Designing a nanobody against a response regulator receiver domain

A tyrosine on one of the target's helices offers a binder both a broad aromatic ring and a hydroxyl group. The target is a response regulator receiver domain protein from Planctomycetes bacterium Pan216, and the binder is a 112-residue nanobody. The structures here are models, so every effect on binding is a prediction and not a measurement.

Target sequence: MSHWILVVDHQPRSRHLLREELERDFHVVAPESGRAARRLLEDMIFDLAIIDMRLPDVNVPEWLDDIGDHTAFFALADEGELVSASHILLDALHYGAERVFEKNVPAHYILDSVRAYFESDCFADRQACRKVPMRFVQKHAACV

Starting nanobody: EVQLVESGGGLVQAGGSLRLSCVASGIEIQYVLMAWYRQPPGNERDWVATILGSATLYADSVKGRFTVSRDNAKNTLYLQMNSLEPEDTATYYCWDNANNIWGQGTLVTVSS

Backbone model:
Amino acid sequence: MSHWILVVDHQPRSRHLLREELERDFHVVAPESGRAARRLLEDMIFDLAIIDMRLPDVNVPEWLDDIGDHTAFFALADEGELVSASHILLDALHYGAERVFEKNVPAHYILDSVRAYFESDCFADRQACRKVPMRFVQKHAACV
Amino acid sequence: EVQLVESGGGLVQAGGSLRLSCVASGIEIQYVLMAWYRQPPGNERDWVATILGSATLYADSVKGRFTVSRDNAKNTLYLQMNSLEPEDTATYYCWDNANNIWGQGTLVTVSS
Repeated sequence: MSHWILVVDHQPRSRHLLREELERDFHVVAPESGRAARRLLEDMIFDLAIIDMRLPDVNVPEWLDDIGDHTAFFALADEGELVSASHILLDALHYGAERVFEKNVPAHYILDSVRAYFESDCFADRQACRKVPMRFVQKHAACV
Repeated sequence: EVQLVESGGGLVQAGGSLRLSCVASGIEIQYVLMAWYRQPPGNERDWVATILGSATLYADSVKGRFTVSRDNAKNTLYLQMNSLEPEDTATYYCWDNANNIWGQGTLVTVSS
């Protein structure tokens, strides 16, 4: 009955905190790298992936283009010096992220959003009516 | 339970200004991505502006004329619309990405 979540975050502290928050309600697998996460996706089915957009060992946009239709995902990003978190997270919506968060938000916001997602008609039916032509909302108009 | 309520729409002459508000309950909007969209009569819903943390982003069609902001103490998202054009006529919606919740919308009509 419990859902399976893949948490992909190379930073040990944030990965540990998020796993601990989610493990109370869900089955969580939290590999240490994007390459390890990619291998897990070959072997396992996850109901949701939560992915740090700033992984050092994979090209995240390219990877998400490969898996976006197969595995629902939330995107996380820190502020960066060259590209802002807002920019990266808007791109993630374009690649099909269901939800986006800056990594420094209180973890319960992510947990609550995960619970809402698993209870939503969107999770049960991943087909969404396209309501806007823009790059980051094409999947959300029919949910709610 | 998250709810979003837009207000501030109305009839305005071209070149005029309006400020839209979106009052949120059930979530602290400072921690989530919030956006404004608009739906022109007979058309699809178009993205207008996004706010996440301290960062903002705008559609090219409104850049320089519209400003998104929020008041965290009032848990309210704003859209300041200046130099309005008839093409800005639409129902404006606020959106909470974290819960995928939309408000009911507020109609803006810009007359020439």

Residues are numbered sequentially along each chain, not by an antibody scheme. At the start, the binder's CDR1 loop lies against that tyrosine, Tyr109, and the nearby target residues Val105 and Pro106. CDR2 meets the target's helical Leu89 and Leu90, while CDR3 hydrogen-bonds to its Glu98, Arg99, Val100 and Ser113. Each variant makes one change to the running best, initially this design, and is compared with it.

1. Asn100→Gln in CDR3 makes predicted binding weaker. The asparagine only grazes the target's Arg99 and Cys143, whereas the longer glutamine rests against Arg99 and hydrogen-bonds to the backbone of the target's Glu98. These closer contacts do not explain the loss, and the starting design remains the running best.

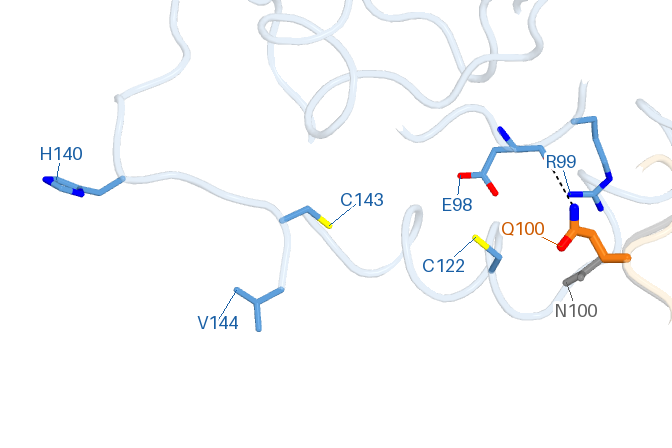
Binder Asn100→Gln near target Glu98, Arg99 and Cys143, with the old side chain in gray, the new one in orange and target residues in blue. Here and below, any dashes link polar atoms that lie close in one sampled model; some don't hold up in repeat predictions, and the text doesn't count them.

2. With Glu28→Pro in CDR1, the modelled interaction gets stronger. Glutamate's backbone hydrogen bond to the target's Tyr109 gives way to nonpolar contact from the proline ring, and the binder repositions. Its Tyr31 leaves Tyr109, meets the target's Asn104 and forms a backbone-to-backbone hydrogen bond with the target's Glu102. Binder Val32 reaches target Phe101, although CDR2 loses contacts with target Leu90 and Glu102. Proline restricts the backbone and may hold CDR1 in a suitable shape. Pro28 is carried forward.

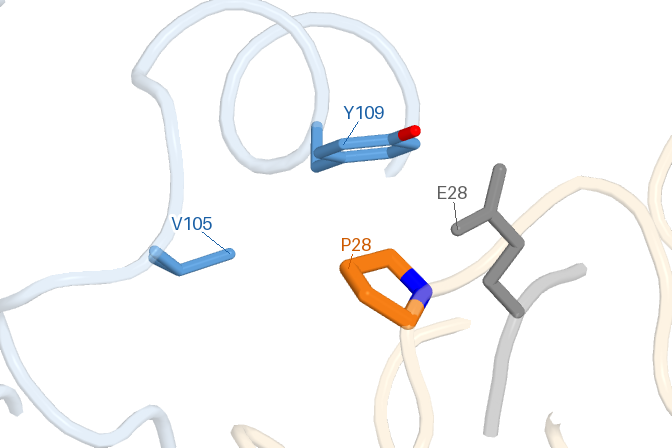
Binder Glu28→Pro beside target Val105 and Tyr109.

3. Asn99→Met in CDR3 is expected to help. Asparagine only brushes this part of the target, while methionine lies along the helix bearing Tyr109, Asp112, Ser113 and Ala116. A longer, flexible, nonpolar side chain probably covers that surface better, without a polar amide needing partners. Met99 joins the running best.

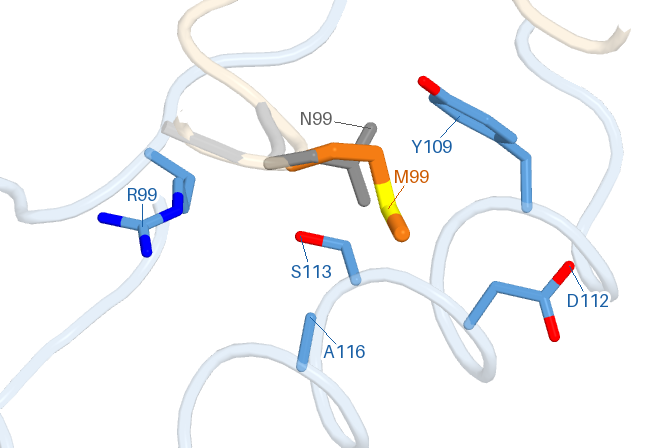
Binder Asn99→Met with target Arg99, Tyr109, Asp112, Ser113 and Ala116.

4. Predicted binding is far weaker with Ala98→Gln in CDR3. The alanine sits against the target's Phe101 and Tyr109 while its backbone hydrogen-bonds to the target's Arg99 and Ser113. With glutamine, the model finds no reliable placement for the binder, so there are no new contacts to interpret. The space may be too tight for a larger polar group. Ala98 stays.

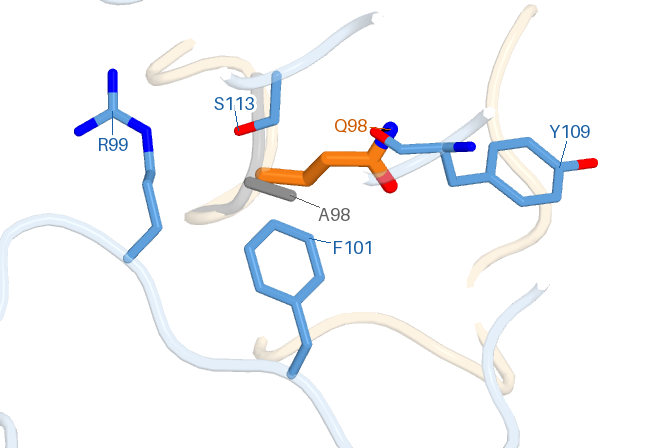
Binder Ala98→Gln among target Arg99, Phe101, Tyr109 and Ser113.

5. Leu57→Lys in CDR2 is expected to hurt badly. Both side chains touch the target's Leu90, but lysine brings a positive charge to that nonpolar contact and gains no salt bridge, a likely source of the penalty. The backbone hydrogen bond from binder Gly53 to target Glu102 also disappears. Leu57 is retained.

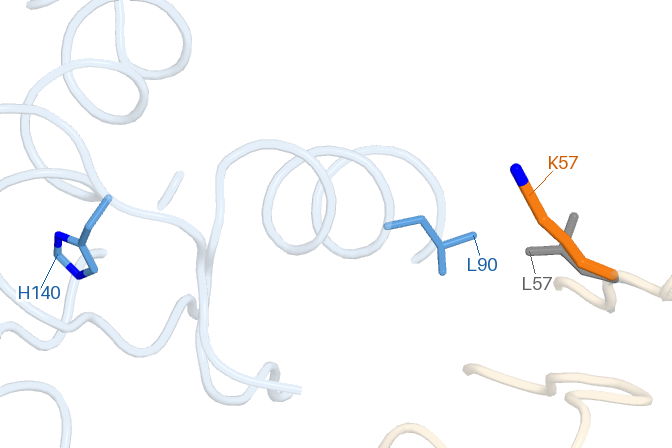
Binder Leu57→Lys near target Leu90 and His140.

6. Tyr31→Arg in CDR1 makes the modelled interaction much weaker. Arginine keeps the backbone bond to the target's Glu102, still touches its Asn104 and Val105, and adds a hydrogen bond to Asn104. However, it loses tyrosine's contact with target Pro106, the binder moves, and binder Gly53 no longer bonds to Glu102. Aromatic rings fit well against proline, and the added bond apparently cannot replace that fit. Tyr31 stays.

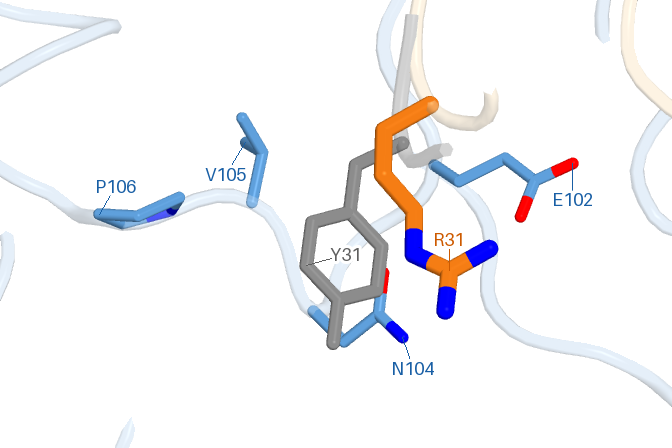
Binder Tyr31→Arg with target Glu102, Asn104, Val105 and Pro106.

7. Ala55→Leu in CDR2 gives stronger predicted binding. Alanine scarcely reaches the target's Ser86 and Leu90, whereas leucine fits against both. The binder also settles differently: its Leu33 meets target Phe136, its Trp95 meets target Met134, and its framework Tyr37 hydrogen-bonds to the backbone of target Pro133. The benefit may come from both the local nonpolar fit and these more distant contacts. Leu55 is carried forward.

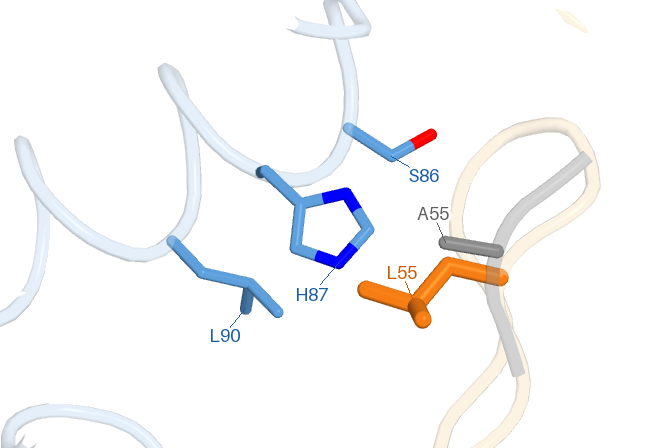
Binder Ala55→Leu beside target Ser86, His87 and Leu90.

8. The modelled interaction gets weaker with Leu55→Ser. Serine hydrogen-bonds to the target's Ser86 but gives up leucine's close fit against Ser86 and Leu90, and binder Leu52 loses its own backbone bond to Ser86. Together with the alanine result, this suggests that position 55 needs enough nonpolar bulk to reach Leu90. The running best keeps leucine.

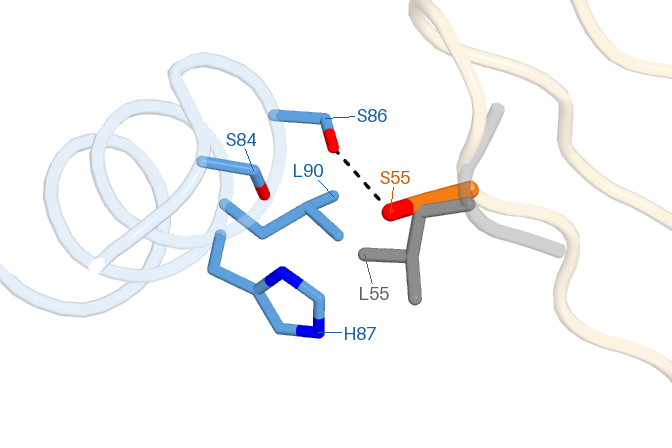
Binder Leu55→Ser with target Ser84, Ser86, His87 and Leu90.

9. Leu52→Ser in CDR2 leaves predicted binding far weaker. The backbone hydrogen bond to the target's Ser86 survives, but the side-chain contacts with Ser86 and Leu89 vanish. Binder Gly53 also loses its bond to target Glu102, the side chain of binder Tyr31 leaves that glutamate, and binder Leu57 parts from target Phe136. Leu52 seems to be a hydrophobic anchor that steadies its neighbours, and it is kept.

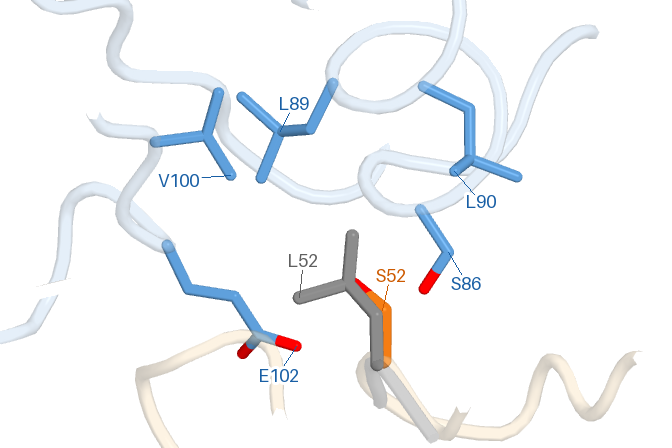
Binder Leu52→Ser among target Ser86, Leu89, Leu90, Val100 and Glu102.

10. Pro28→Phe is expected to hurt. Phenylalanine touches the target's Tyr109 as proline does, and binder Ile27 now joins it. Elsewhere, binder Tyr31 loses its close fit against target Glu102, and binder Leu57 leaves target Phe136. A larger ring apparently cannot substitute for proline's constraint on the loop, so Pro28 stays.

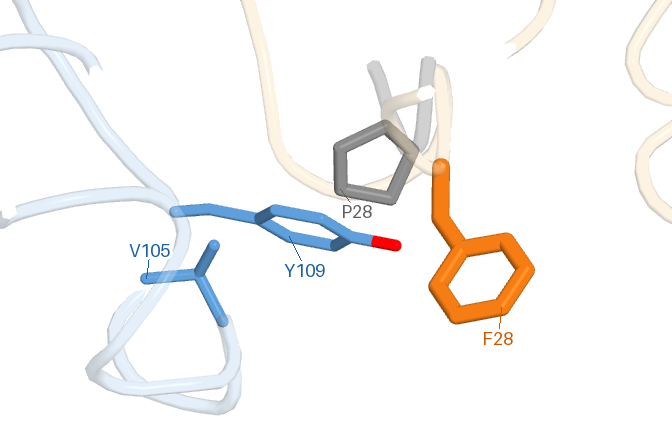
Binder Pro28→Phe near target Val105 and Tyr109.

11. With Tyr31→Glu, the modelled interaction gets much weaker. Glutamate preserves the backbone bond to the target's Glu102 and the contacts with its Asn104 and Val105, but misses Pro106. It also puts a negative charge beside Glu102, which may add repulsion to the cost of losing the ring. Binder Pro28 picks up target Pro106, and binder Val32 and Asp96 reach target Tyr109, while binder Leu57 loses target Phe136. The change is dropped.

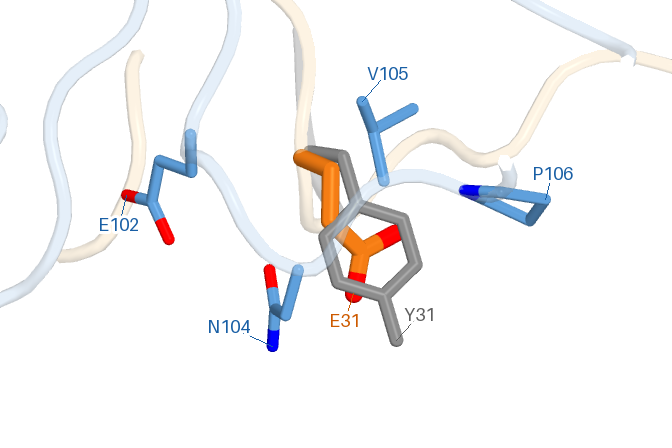
Binder Tyr31→Glu beside target Glu102, Asn104, Val105 and Pro106.

12. Ala98→Asp is expected to hurt severely. The new contacts look attractive: aspartate stays against the target's Phe101, forms a salt bridge with its Arg99, and hydrogen-bonds to its Tyr109 and Ser113 through the side chain. Yet alanine's backbone bond to Ser113 is gone, and binder Asn97 loses its bonds to target Glu98 and Arg99. As with glutamine, a larger polar group seems ill suited to this close approach between the chains. Alanine is retained.

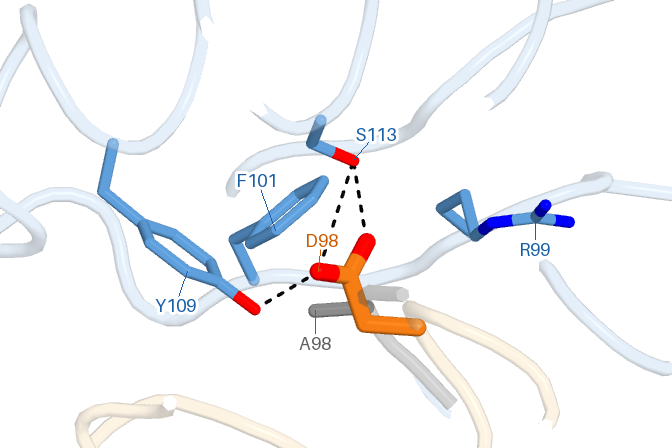
Binder Ala98→Asp with target Arg99, Phe101, Tyr109 and Ser113.

13. Predicted binding is weaker for Pro28→Ile. Isoleucine keeps the contact with the target's Tyr109 and adds one with its Pro106, while the backbone of binder Tyr58 gains a hydrogen bond to target Lys139. The contacts alone do not account for the decline, though it again fits a role for proline's rigidity. The running best is unchanged.

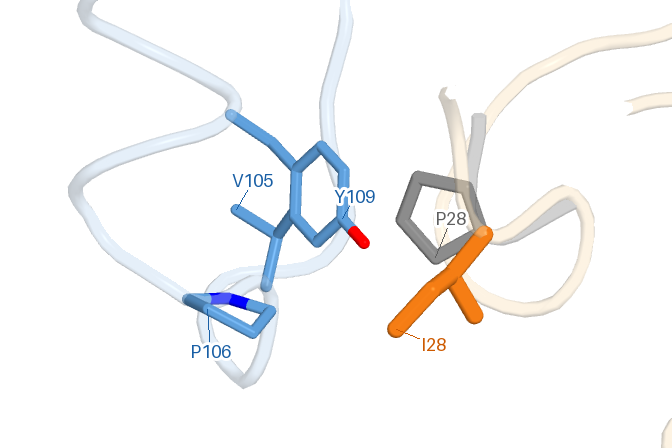
Binder Pro28→Ile near target Val105, Pro106 and Tyr109.

14. Tyr31→Leu makes the modelled interaction weaker. Leucine holds the backbone bond to the target's Glu102 and touches its Asn104 and Val105, but it too misses Pro106, and binder Gly53 loses its bond to Glu102. The penalty is smaller than with arginine or glutamate, suggesting that nonpolar character supplies part of what the aromatic ring provides. Tyr31 remains.

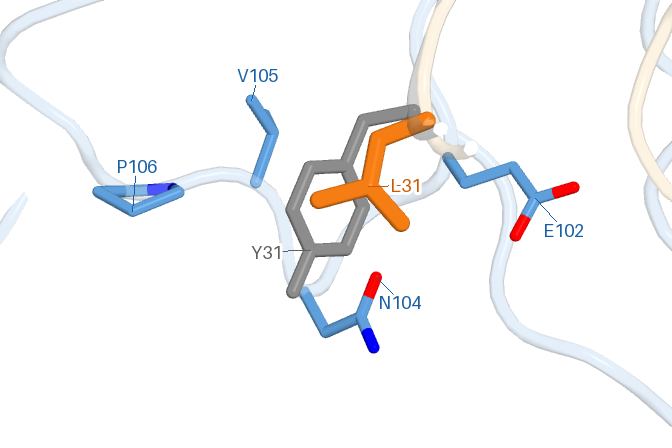
Binder Tyr31→Leu with target Glu102, Asn104, Val105 and Pro106.

15. Gln30→Ser in CDR1 leaves predicted binding about the same. Either side chain only skims the target's Glu102, so shortening it probably removes little. Binder Tyr58 gains a backbone bond to target Lys139, and binder Tyr31 fits less closely against Glu102, with no clear net effect. Gln30 stays.

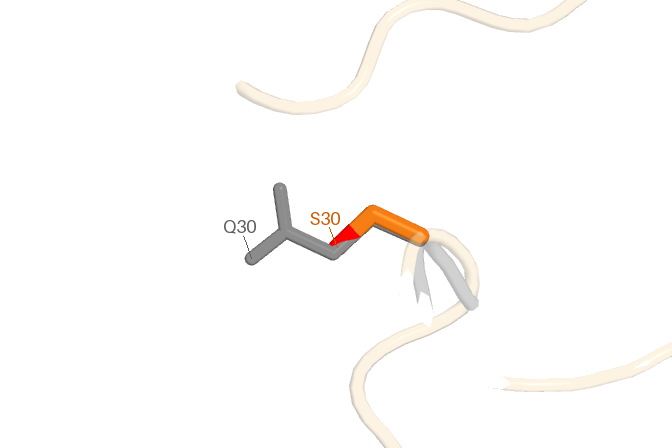
Binder Gln30→Ser, with no target residue near enough to be drawn.

16. Gly26→Pro in CDR1 is expected to make little difference. Glycine is at the fringe of the target's Tyr109; with proline, the backbone hydrogen-bonds to that tyrosine and binder Ile27 leans against it. These additions bring no clear advantage, so the benefit of proline appears specific to its place in the loop. Gly26 is kept.

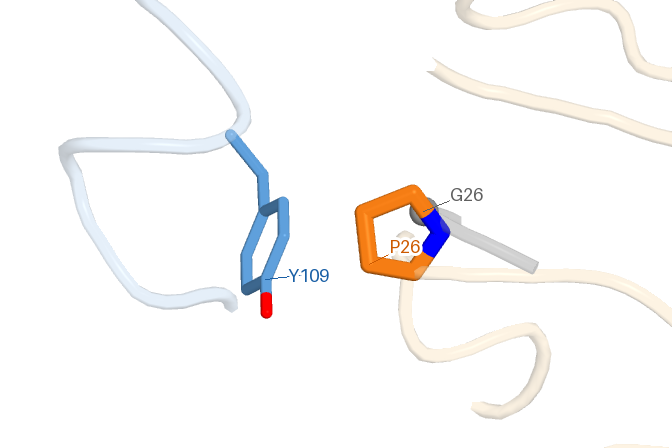
Binder Gly26→Pro beside target Tyr109.

17. Pro28→Glu, which restores the starting residue, makes predicted binding far weaker. The backbone bond to the target's Tyr109 returns and the binder reorients. Its Tyr31 moves back to Tyr109, abandoning target Asn104 and Glu102, including the backbone-to-backbone bond. New contacts from binder Ile27 to Tyr109 and binder Leu55 to target His87 do not compensate. This largely reverses the rearrangement in variant 2 and supports the idea that proline helps position Tyr31. Pro28 stays.

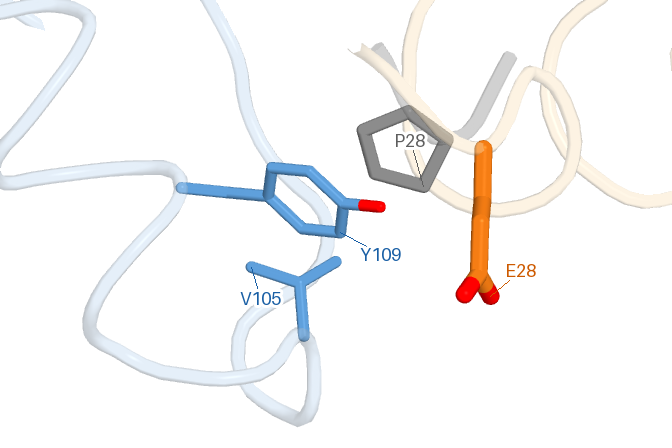
Binder Pro28→Glu near target Val105 and Tyr109.

18. With Ser54→Arg in CDR2, the modelled interaction is essentially unchanged. Both residues make only glancing contact with the target's Ser86. That such a difference in size and charge matters so little suggests the side chain faces mostly solvent. Ser54 is retained.

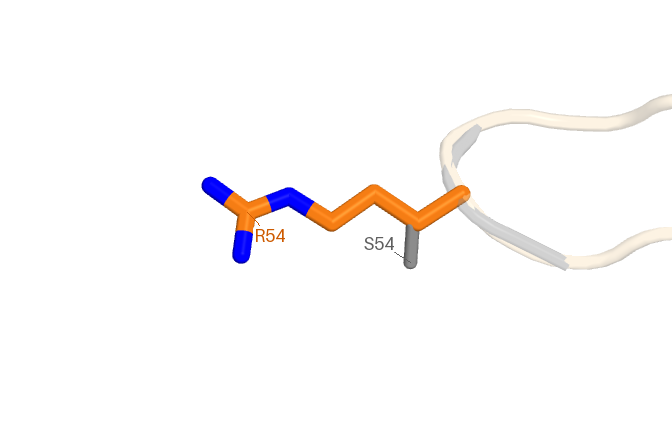
Binder Ser54→Arg, with no target residue close enough to appear.

The best design overall carries Glu28→Pro + Ala55→Leu + Asn99→Met. Its predicted binding is far stronger than that of the starting nanobody, and its interface is modelled with confidence.

Final nanobody: EVQLVESGGGLVQAGGSLRLSCVASGIPIQYVLMAWYRQPPGNERDWVATILGSLTLYADSVKGRFTVSRDNAKNTLYLQMNSLEPEDTATYYCWDNAMNIWGQGTLVTVSS

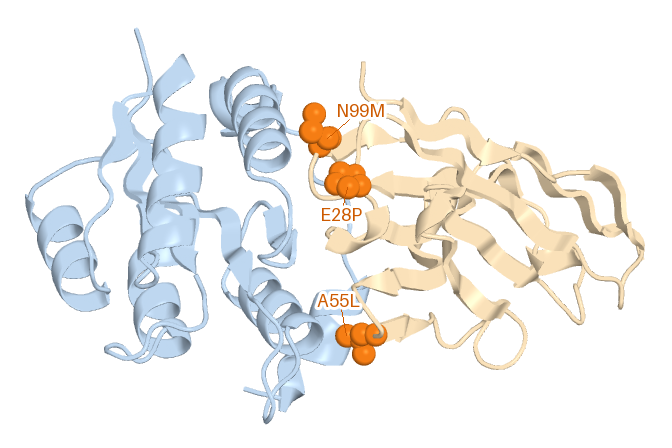
The whole final complex, with the target in pale blue, the binder in pale orange and the side chains that differ from the start as orange spheres.

The predictions favor a binder that lays its backbone along the target's Glu98–Glu102 stretch and covers the surrounding surface with well-fitted, mostly nonpolar side chains. In CDR1, that means proline at 28 against the target's Tyr109, and tyrosine at 31 spanning its Glu102, Asn104, Val105 and Pro106. In CDR2, leucines at 52 and 55 cover the target's Ser86, Leu89 and Leu90, and a third at 57 meets its Phe136. In CDR3, Asn97 supplies hydrogen bonds, a small alanine at 98 sits against the target's Phe101, and methionine at 99 follows the target's helix from Asp112 to Ala116.

The final model also sets binder Tyr37, Trp47, Trp95 and Trp102 against the target's Val132–Lys139 segment, with salt bridges from binder Asp46 to target Arg135 and binder Asp60 to target Lys139, though no variant tests these positions. Binder positions 26, 30 and 54 tolerate the changes tried without gaining from them.

The predictions disfavor replacing the binder's Pro28 or Tyr31, lengthening its Asn100 to glutamine, putting serine at 52 or 55, introducing charge at 31 or 57, and placing a larger polar residue at 98. On this target, an extra hydrogen bond or salt bridge is not expected to repay the loss of a snug nonpolar fit or of the backbone bonds around it.